Biochemist: What surface does this minibinder cover on its target, a cyclic nucleotide-binding/CBS domain-containing protein from Rhodoferax sp.?

The target sequence is: MFDLPVKSVMDRNKFITVSPDHTISQAAQLMAHKHFGVVWVIDDAQLVGVLTERDVVFRVIGQGLDPHTTQVQTAMTHHPQSIGLEDAFGTALIKMHTHGVRHLPVVEQGQAIGVVSARHAMDPELDEFVSEARRREHYQTRP

The starting binder is: MATFEERLEEYLKALKRKRRENVRRVREAGGPNAQQLINAIRAVYGEMIDEVEEALEEVRRRAAQ

The predicted pose of the binder on its target:
């Protein structure tokens, strides 16, 4: 699995994009609606940044900025780390670990075409079991 | 039918087994990036294992009350 190319393990359909001039509120609404805390920032078909739910908290709300007027480009990480289609999945996993991220955009000629996740290291059946355990923990631990 | 606690124990065993198997495979294959890849595998599985262990501790705590 770690020698497989990223193109054979990536998710081609599941990533969320915004433009640099969208507001933080628009990006956050999209994160909430999609239940996914990462958006990729695309300008003229090129990947220019990444914004996370953590960035919204620490770079916007925690700094006293108004999410309804603050643009994504103000809080995003510029020139995010990326991985190529033909790179080995093991290389992607190392890159995610060394940069402290769980996702990398898969980029071809500057264009983001998919996403690879640290969870792709797991057997799909095992990943589903861990996801189910997390869901049951939230429900069964509530009074 | 397995209880939630029993399911969590099964998930935990499976995670630990897969971590060992993947580390072993990478170590046996070798290569210049083997140790870096081993470190990354341990980090991914370690995070998941910690989450399941936390859930298991909570379930056991509630069962003891």
């Amino acid at each position: 699995m770690f020698d497989l190319p990223v193109k054979s393990v990536m998710d081609r359909n599941k990533f969320i994009t915004v433009s640099p001039d969208h507001t933080i509120s628009q990006a956050a609404q999209l994160m909430a609606h999609k239940h996914f805390g990462v958006v990729w920032v695309i300008d003229d078909a090129q990947l220019v940044g990444v914004l996370t739910e953590r960035d919204v908290v620490f770079r916007v709300i925690g700094q006293g900025l108004d999410p309804h007027t603050t643009q994504v480009q103000t809080a995003m990480t510029h020139h995010p780390q990326s991985i190529g289609l033909e790179d080995a999945f093991g290389t992607a996993l190392i890159k995610m670990h060394t940069h402290g991220v769980r996702h990398l955009p898969v980029v071809e000629q500057g264009q983001a075409i998919g996403v690879v996740s640290a969870r792709h290291a797991m057997d799909p059946e095992l990943d589903e079991f861990v996801s189910e355990a997390r869901r049951r923990e939230h429900y069964q631990t509530r009074p | 039918m397995a209880t939630f606690e029993e399911r969590l124990e099964e998930y935990l065993k499976a995670l630990k087994r897969k971590r060992r198997e993947n580390v072993r495979r990478v170590r046996e294959a070798g290569g210049p990036n083997a140790q870096q890849l081993i470190n990354a595998i341990r980090a991914v599985y370690g995070e998941m294992i910690d989450e399941v262990e936390e859930a298991l501790e909570e379930v056991r705590r509630r069962a003891a009350q």

Structural biologist: It covers a largely helical surface. The binder's second helix runs from a hydrophobic patch around target Phe2, Leu93 and Ile94, past Ala118 and Met122, and pairs with target Arg102 and Arg134. Its first helix meets target Phe2, Leu126, Phe129 and Arg136. All structures and binding changes here are computed from modelled interfaces, not measured. Each round alters the best design so far, called the template.

Biochemist: What does Leu37Asn do in the binder's second helix?

Structural biologist: It is predicted to be very harmful. Leu37 nestles among target Phe2, Gly90, Leu93 and Ile94, whereas the asparagine variant cannot be placed reliably. A polar amide probably suits neither the shape nor the greasiness of this patch.

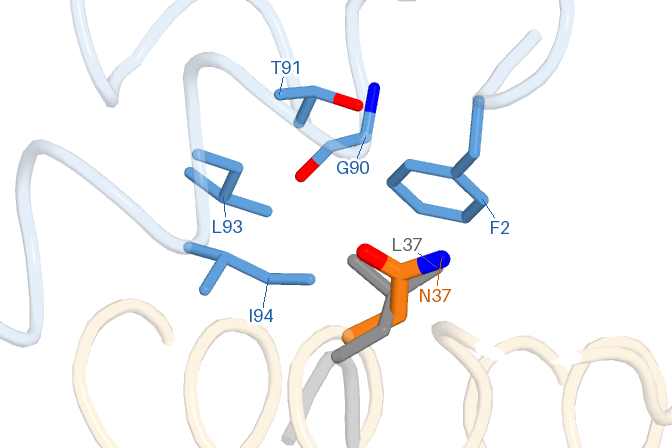
Leu37Asn, overlaid on the earlier pose, with the old side chain gray, the new one orange, and target residues including Phe2, Leu93 and Ile94 blue. In every panel, a dashed line is a polar contact in that particular model; a bond that most other predictions lack is treated as absent in the text.

Biochemist: And Glu51Tyr, farther along that helix?

Structural biologist: Predicted binding is about the same. A salt bridge to target Arg134 gives way to packing against that arginine and a hydrogen bond to target Glu137. The trade may be roughly even, and the template keeps glutamate.

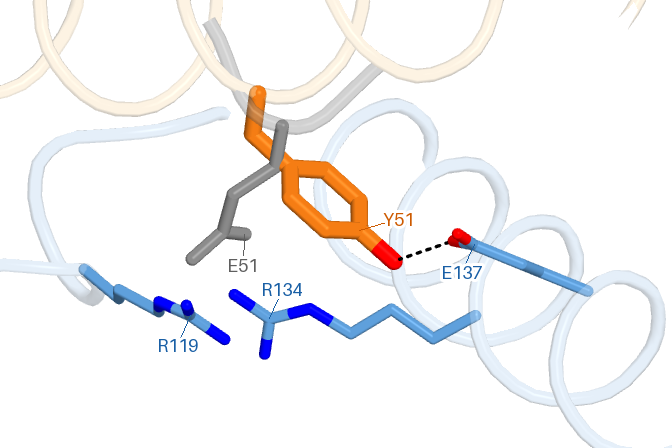
Glu51Tyr beside target Arg119, Arg134 and Glu137.

Biochemist: What about reversing a charge near the binder's end with Arg62Glu?

Structural biologist: That is predicted to be harmless, without being an improvement. Arginine hydrogen-bonds to the backbone of target Gln140, while glutamate finds no lasting partner. Binder Leu15 also loses touch with target Leu126, so neither contact seems essential here.

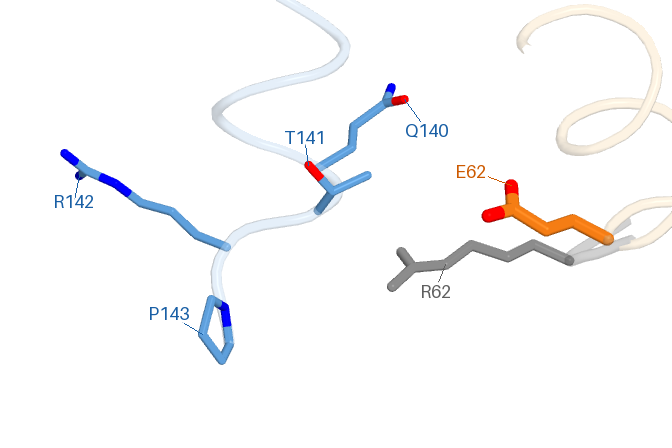
Arg62Glu beside target Gln140, Thr141, Arg142 and Pro143.

Biochemist: How does Glu47Leu fare, midway along the second helix?

Structural biologist: It is expected to hurt. Glu47 forms a salt bridge with target Arg102, and leucine makes no stable contact in its place. Losing that charge pairing is the likely cost, so glutamate stays.

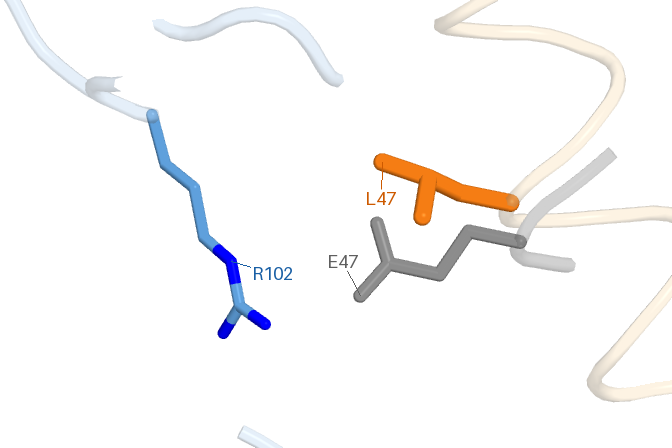
Glu47Leu beside target Arg102.

Biochemist: What happens with Leu37Ile?

Structural biologist: This variant is predicted to bind far more weakly. Leucine's fit against target Phe2, Gly90, Leu93 and Ile94 gives way to an uncertain binding arrangement. Isoleucine is just as large and also hydrophobic, but branches closer to the backbone, which suggests that shape matters here.

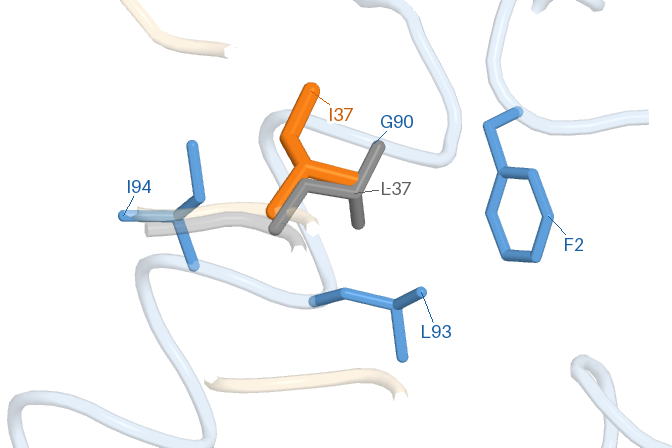
Leu37Ile among target Phe2, Gly90, Leu93 and Ile94.

Biochemist: And Glu54Lys, also in the second helix?

Structural biologist: It is expected neither to help nor to hurt. Glutamate only grazes target Glu137, and lysine forms no persistent contact despite its opposite charge. The template is unchanged.

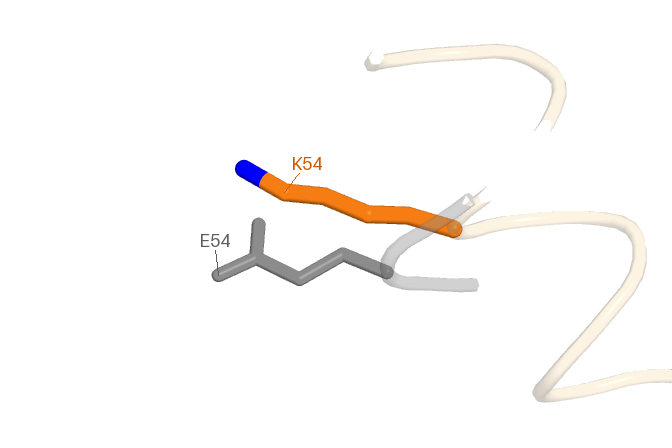
Glu54Lys, with no target residue near enough to draw.

Biochemist: What does the round with Asn39Arg show?

Structural biologist: Predicted binding hardly moves. Both side chains merely brush target His97 from the second helix, so arginine's extra reach and charge apparently find no use.

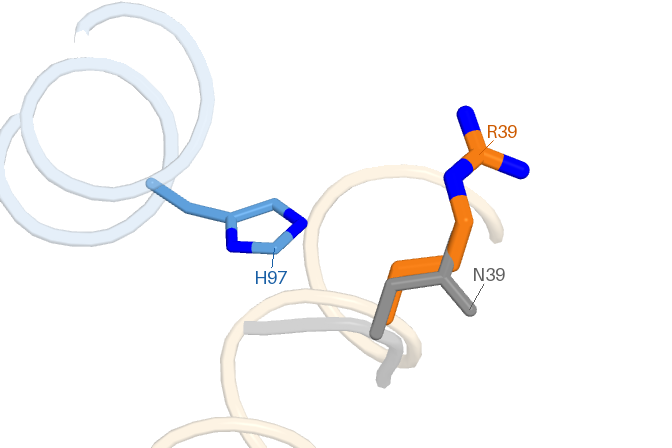
Asn39Arg beside target His97.

Biochemist: Tyr45Phe removes a hydroxyl from that helix. What follows?

Structural biologist: The replacement is predicted to be harmless, though it is not kept. Tyrosine rests against target Met122, while phenylalanine only skims target Ala121. The hydroxyl appears dispensable in this template.

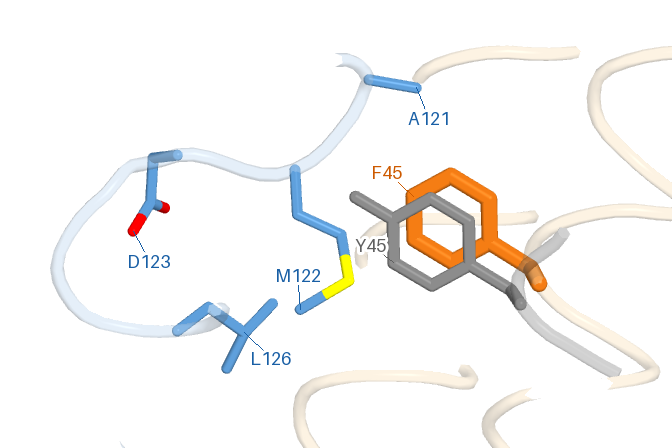
Tyr45Phe near target Ala121, Met122, Asp123 and Leu126.

Biochemist: What about Val44Ile, next door?

Structural biologist: It is predicted to bind far more tightly, and becomes the template. Valine touches target Ala118, and isoleucine reaches both Ala118 and Met122, so the added carbon plausibly fills spare hydrophobic space. Elsewhere, binder Glu58 gains contact with target Glu137, while binder Met48 loses target Met122.

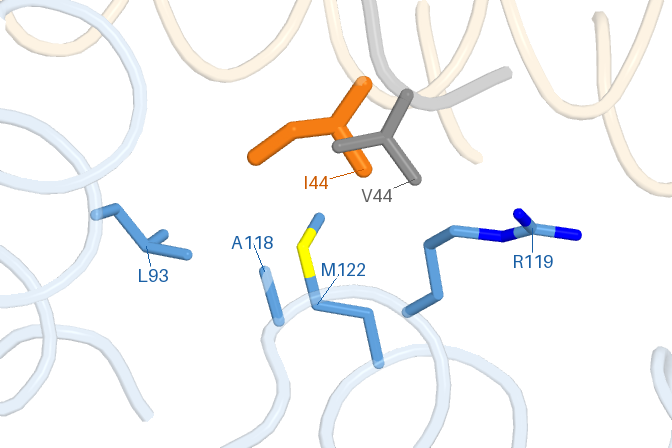
Val44Ile among target Leu93, Ala118, Arg119 and Met122.

Biochemist: With Ile44 in place, what does Val26Ala do in the first helix?

Structural biologist: Little change is expected. Valine leans on target Phe2 and the shorter alanine loses that contact, which apparently contributes little. Valine stays.

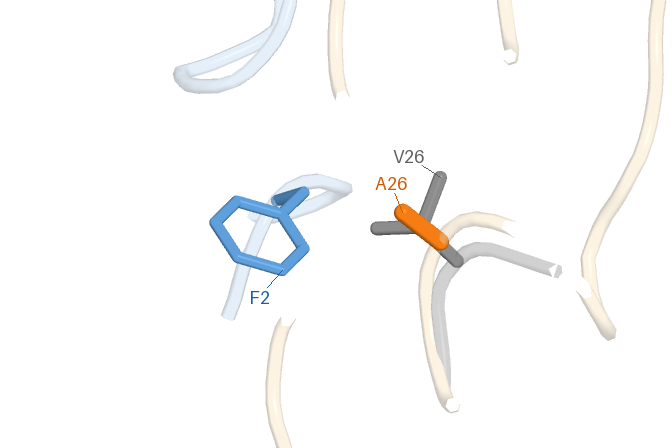
Val26Ala beside target Phe2.

Biochemist: And Ile44Phe?

Structural biologist: This is predicted to be helpful, and Phe44 is carried forward. The ring keeps isoleucine's contacts with target Ala118 and Met122 and adds Leu93, Met96 and His97. It probably fills the space between these target helices more completely. Binder Met48 also regains target Met122, and binder Tyr11 and Leu15 pick up target Glu125 and Asp123, respectively.

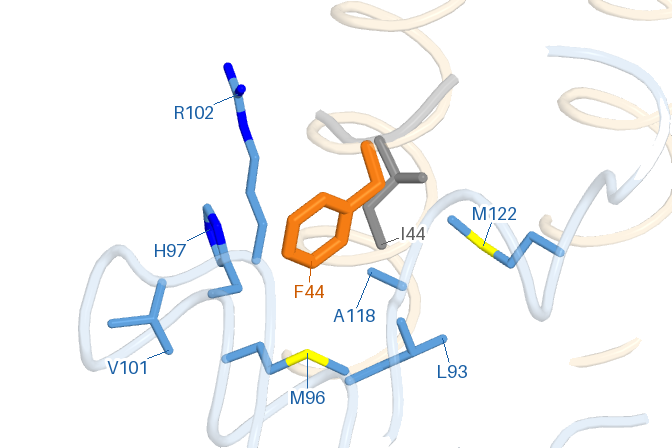
Ile44Phe among target Leu93, Met96, His97, Ala118 and Met122.

Biochemist: How does Lys18Gln turn out, in the first helix?

Structural biologist: The variant is predicted to bind more weakly. In this template, lysine makes a salt bridge with target Asp123, whereas neutral glutamine only brushes Asp123 and Leu126. The contacts just gained by binder Tyr11 and Leu15 also disappear. The positive charge may help seat this helix, and lysine is retained.

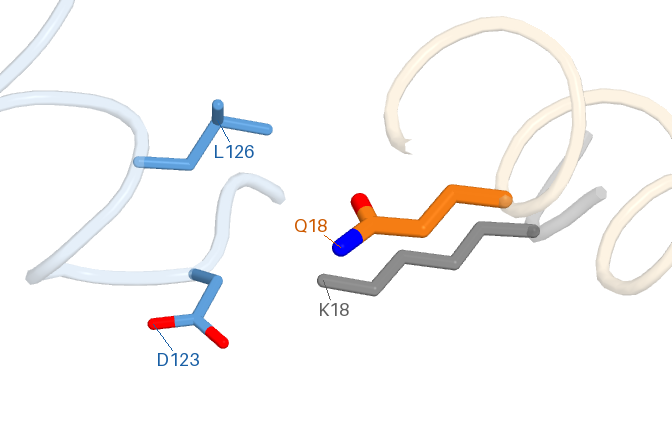
Lys18Gln beside target Asp123 and Leu126.

Biochemist: What about Asn39Leu?

Structural biologist: It is predicted to be harmless but brings no gain. Leucine, like asparagine and arginine, makes only glancing contact with target His97. This binder position seems too peripheral for its chemistry to count for much.

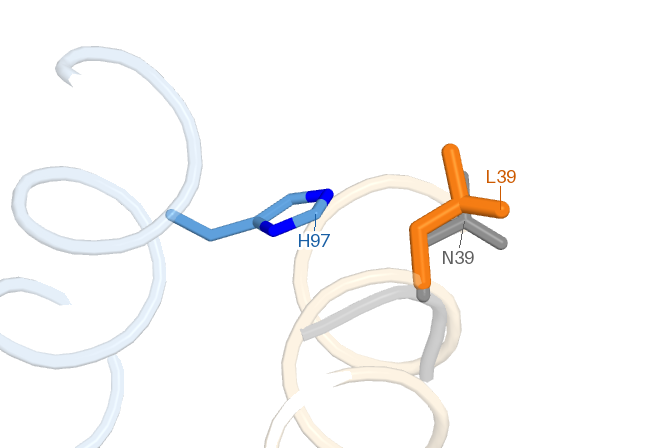
Asn39Leu beside target His97.

Biochemist: And an aromatic ring, with Leu37Tyr?

Structural biologist: That is expected to hurt badly. Leucine sits against target Phe2, Gly90, Leu93 and Ile94, but no dependable pose emerges with tyrosine. The ring may be too bulky for a site that already seems selective about shape.

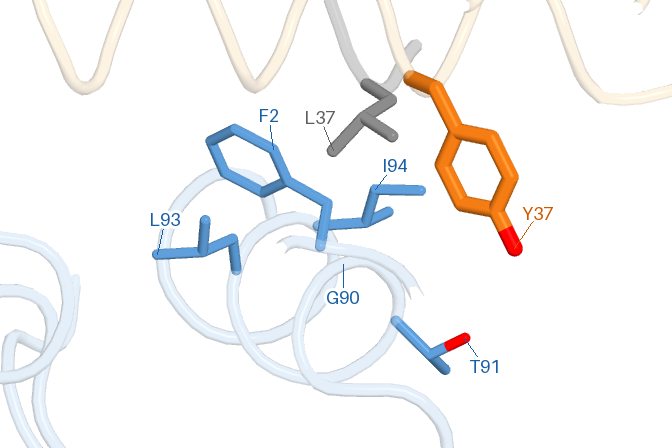
Leu37Tyr among target Phe2, Gly90, Thr91, Leu93 and Ile94.

Biochemist: What does Tyr11Ala do in the first helix?

Structural biologist: It is expected to help, and Ala11 joins Phe44 in the template. Tyrosine touches target Asp123, Glu125, Leu126 and Phe129, with hydrogen bonds to Asp123 and the Leu126 backbone. Alanine keeps only Phe129. However, binder Phe4 now reaches target Phe129, and binder Ala14 and Leu15 meet target Leu126, although some other contacts go, including binder Phe44 with target Met122. A smaller side chain may let the helix settle better, but the contacts alone do not establish why.

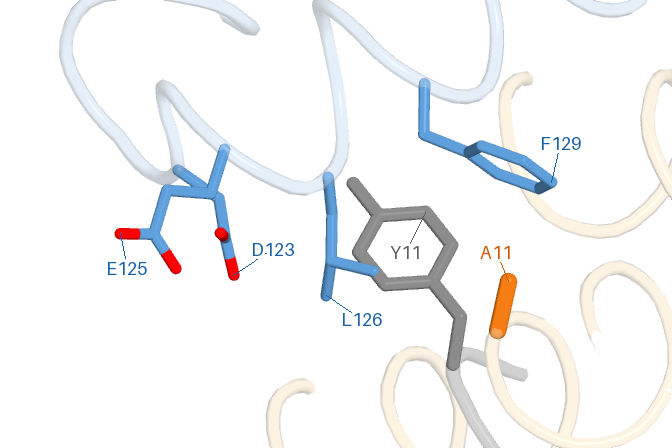
Tyr11Ala near target Asp123, Glu125, Leu126 and Phe129.

Biochemist: How does Leu37Arg fare on this template?

Structural biologist: It is predicted to be severely harmful. With leucine gone from target Phe2, Gly90, Leu93 and Ile94, the binder's placement again becomes uncertain. A long, charged side chain is probably a poor match for this snug, nonpolar site.

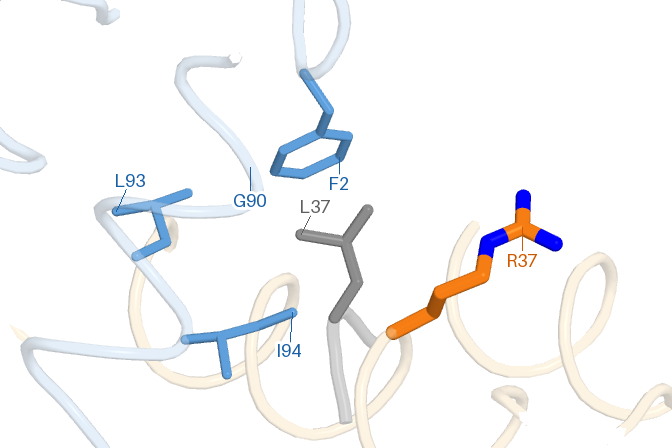
Leu37Arg among target Phe2, Gly90, Leu93 and Ile94.

Biochemist: And Glu47Met?

Structural biologist: This one is predicted to be harmful. Glutamate now bridges to both target Arg102 and Arg119, while methionine just lies against Arg102. Binder Tyr45 also loses its hydrogen bond to target Asp123. Together with the leucine result, this suggests that hydrophobic bulk cannot replace the negative charge.

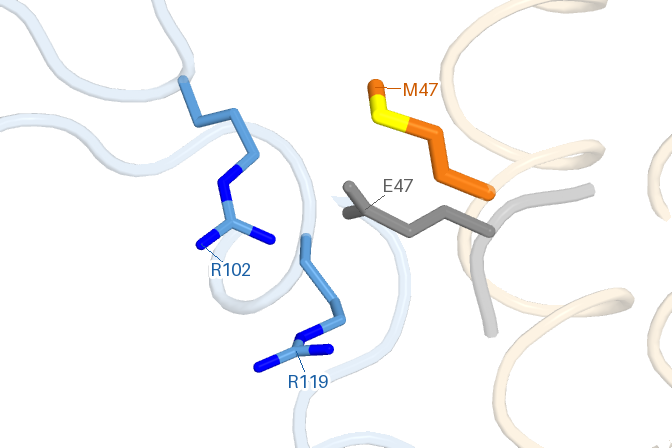
Glu47Met beside target Arg102 and Arg119.

Biochemist: What happens with Phe4Met, near the start of the first helix?

Structural biologist: The binder is predicted to bind much more weakly, so Phe4 stays. Its ring rests on target Phe129, Ala133 and Arg136, whereas methionine sits against Arg136, Glu137 and Gln140. Binder Arg7 and Leu8 leave target Phe129 for Arg136 and Ala133, and binder Ala14 loses target Leu126. The ring may hold this helix in register.

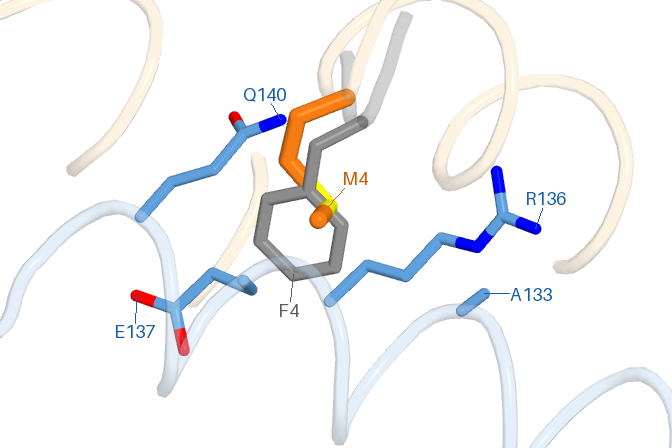
Phe4Met, with the old binder overlaid on the new pose, near target Ala133, Arg136, Glu137 and Gln140.

Biochemist: What about Lys18Arg?

Structural biologist: It is predicted to be harmless, with no advantage, so the template keeps lysine. Arginine preserves the salt bridge to target Asp123 while losing lysine's packing against Asp123 and Leu126. Set beside the glutamine result, this points to charge as the important feature.

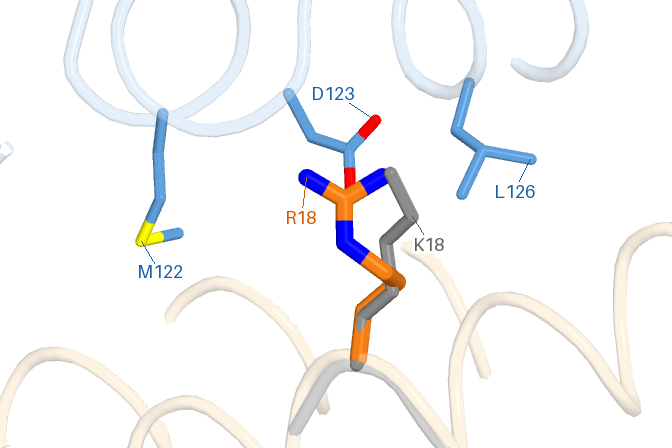
Lys18Arg beside target Met122, Asp123 and Leu126.

Biochemist: Which design comes out best overall?

Structural biologist: The one carrying Tyr11Ala + Val44Phe, which is predicted to bind far more tightly than the starting binder.

Its sequence is: MATFEERLEEALKALKRKRRENVRRVREAGGPNAQQLINAIRAFYGEMIDEVEEALEEVRRRAAQ

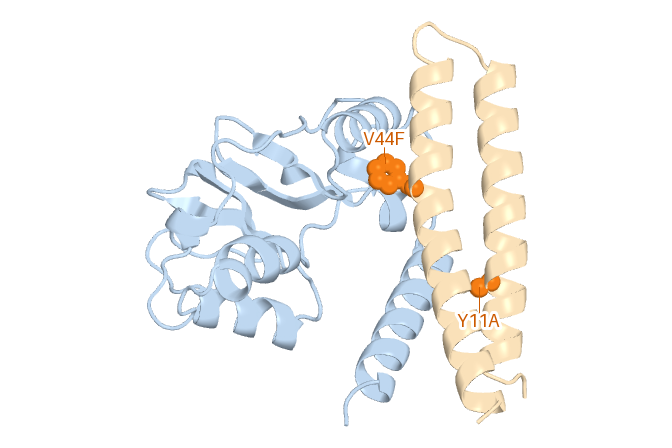
The whole final complex, with the target pale blue, the binder pale orange and the side chains of Tyr11Ala + Val44Phe as orange spheres.

Biochemist: So what does this target want from a binder?

Structural biologist: The predictions favor well-fitted hydrophobic anchors. These are leucine at binder position 37, against target Phe2, Gly90, Leu93 and Ile94; a large nonpolar side chain at 44, with phenylalanine the best of those tried, reaching from target Leu93 and His97 to Ala118; and phenylalanine at 4, against target Phe129, Ala133 and Arg136. They also favor complementary charges, with glutamate at binder position 47 facing target Arg102 and Arg119, and lysine or arginine at 18 facing target Asp123. At binder position 11, small alanine is preferred to tyrosine, even though it touches less of the target.

Binder positions 26, 39, 45, 51, 54 and 62 tolerate the replacements tried, with no predicted gain. The changes to avoid, according to the predictions, are neutralizing binder position 18 or 47, trading Phe4 for methionine, and replacing Leu37, even with something as similar as isoleucine.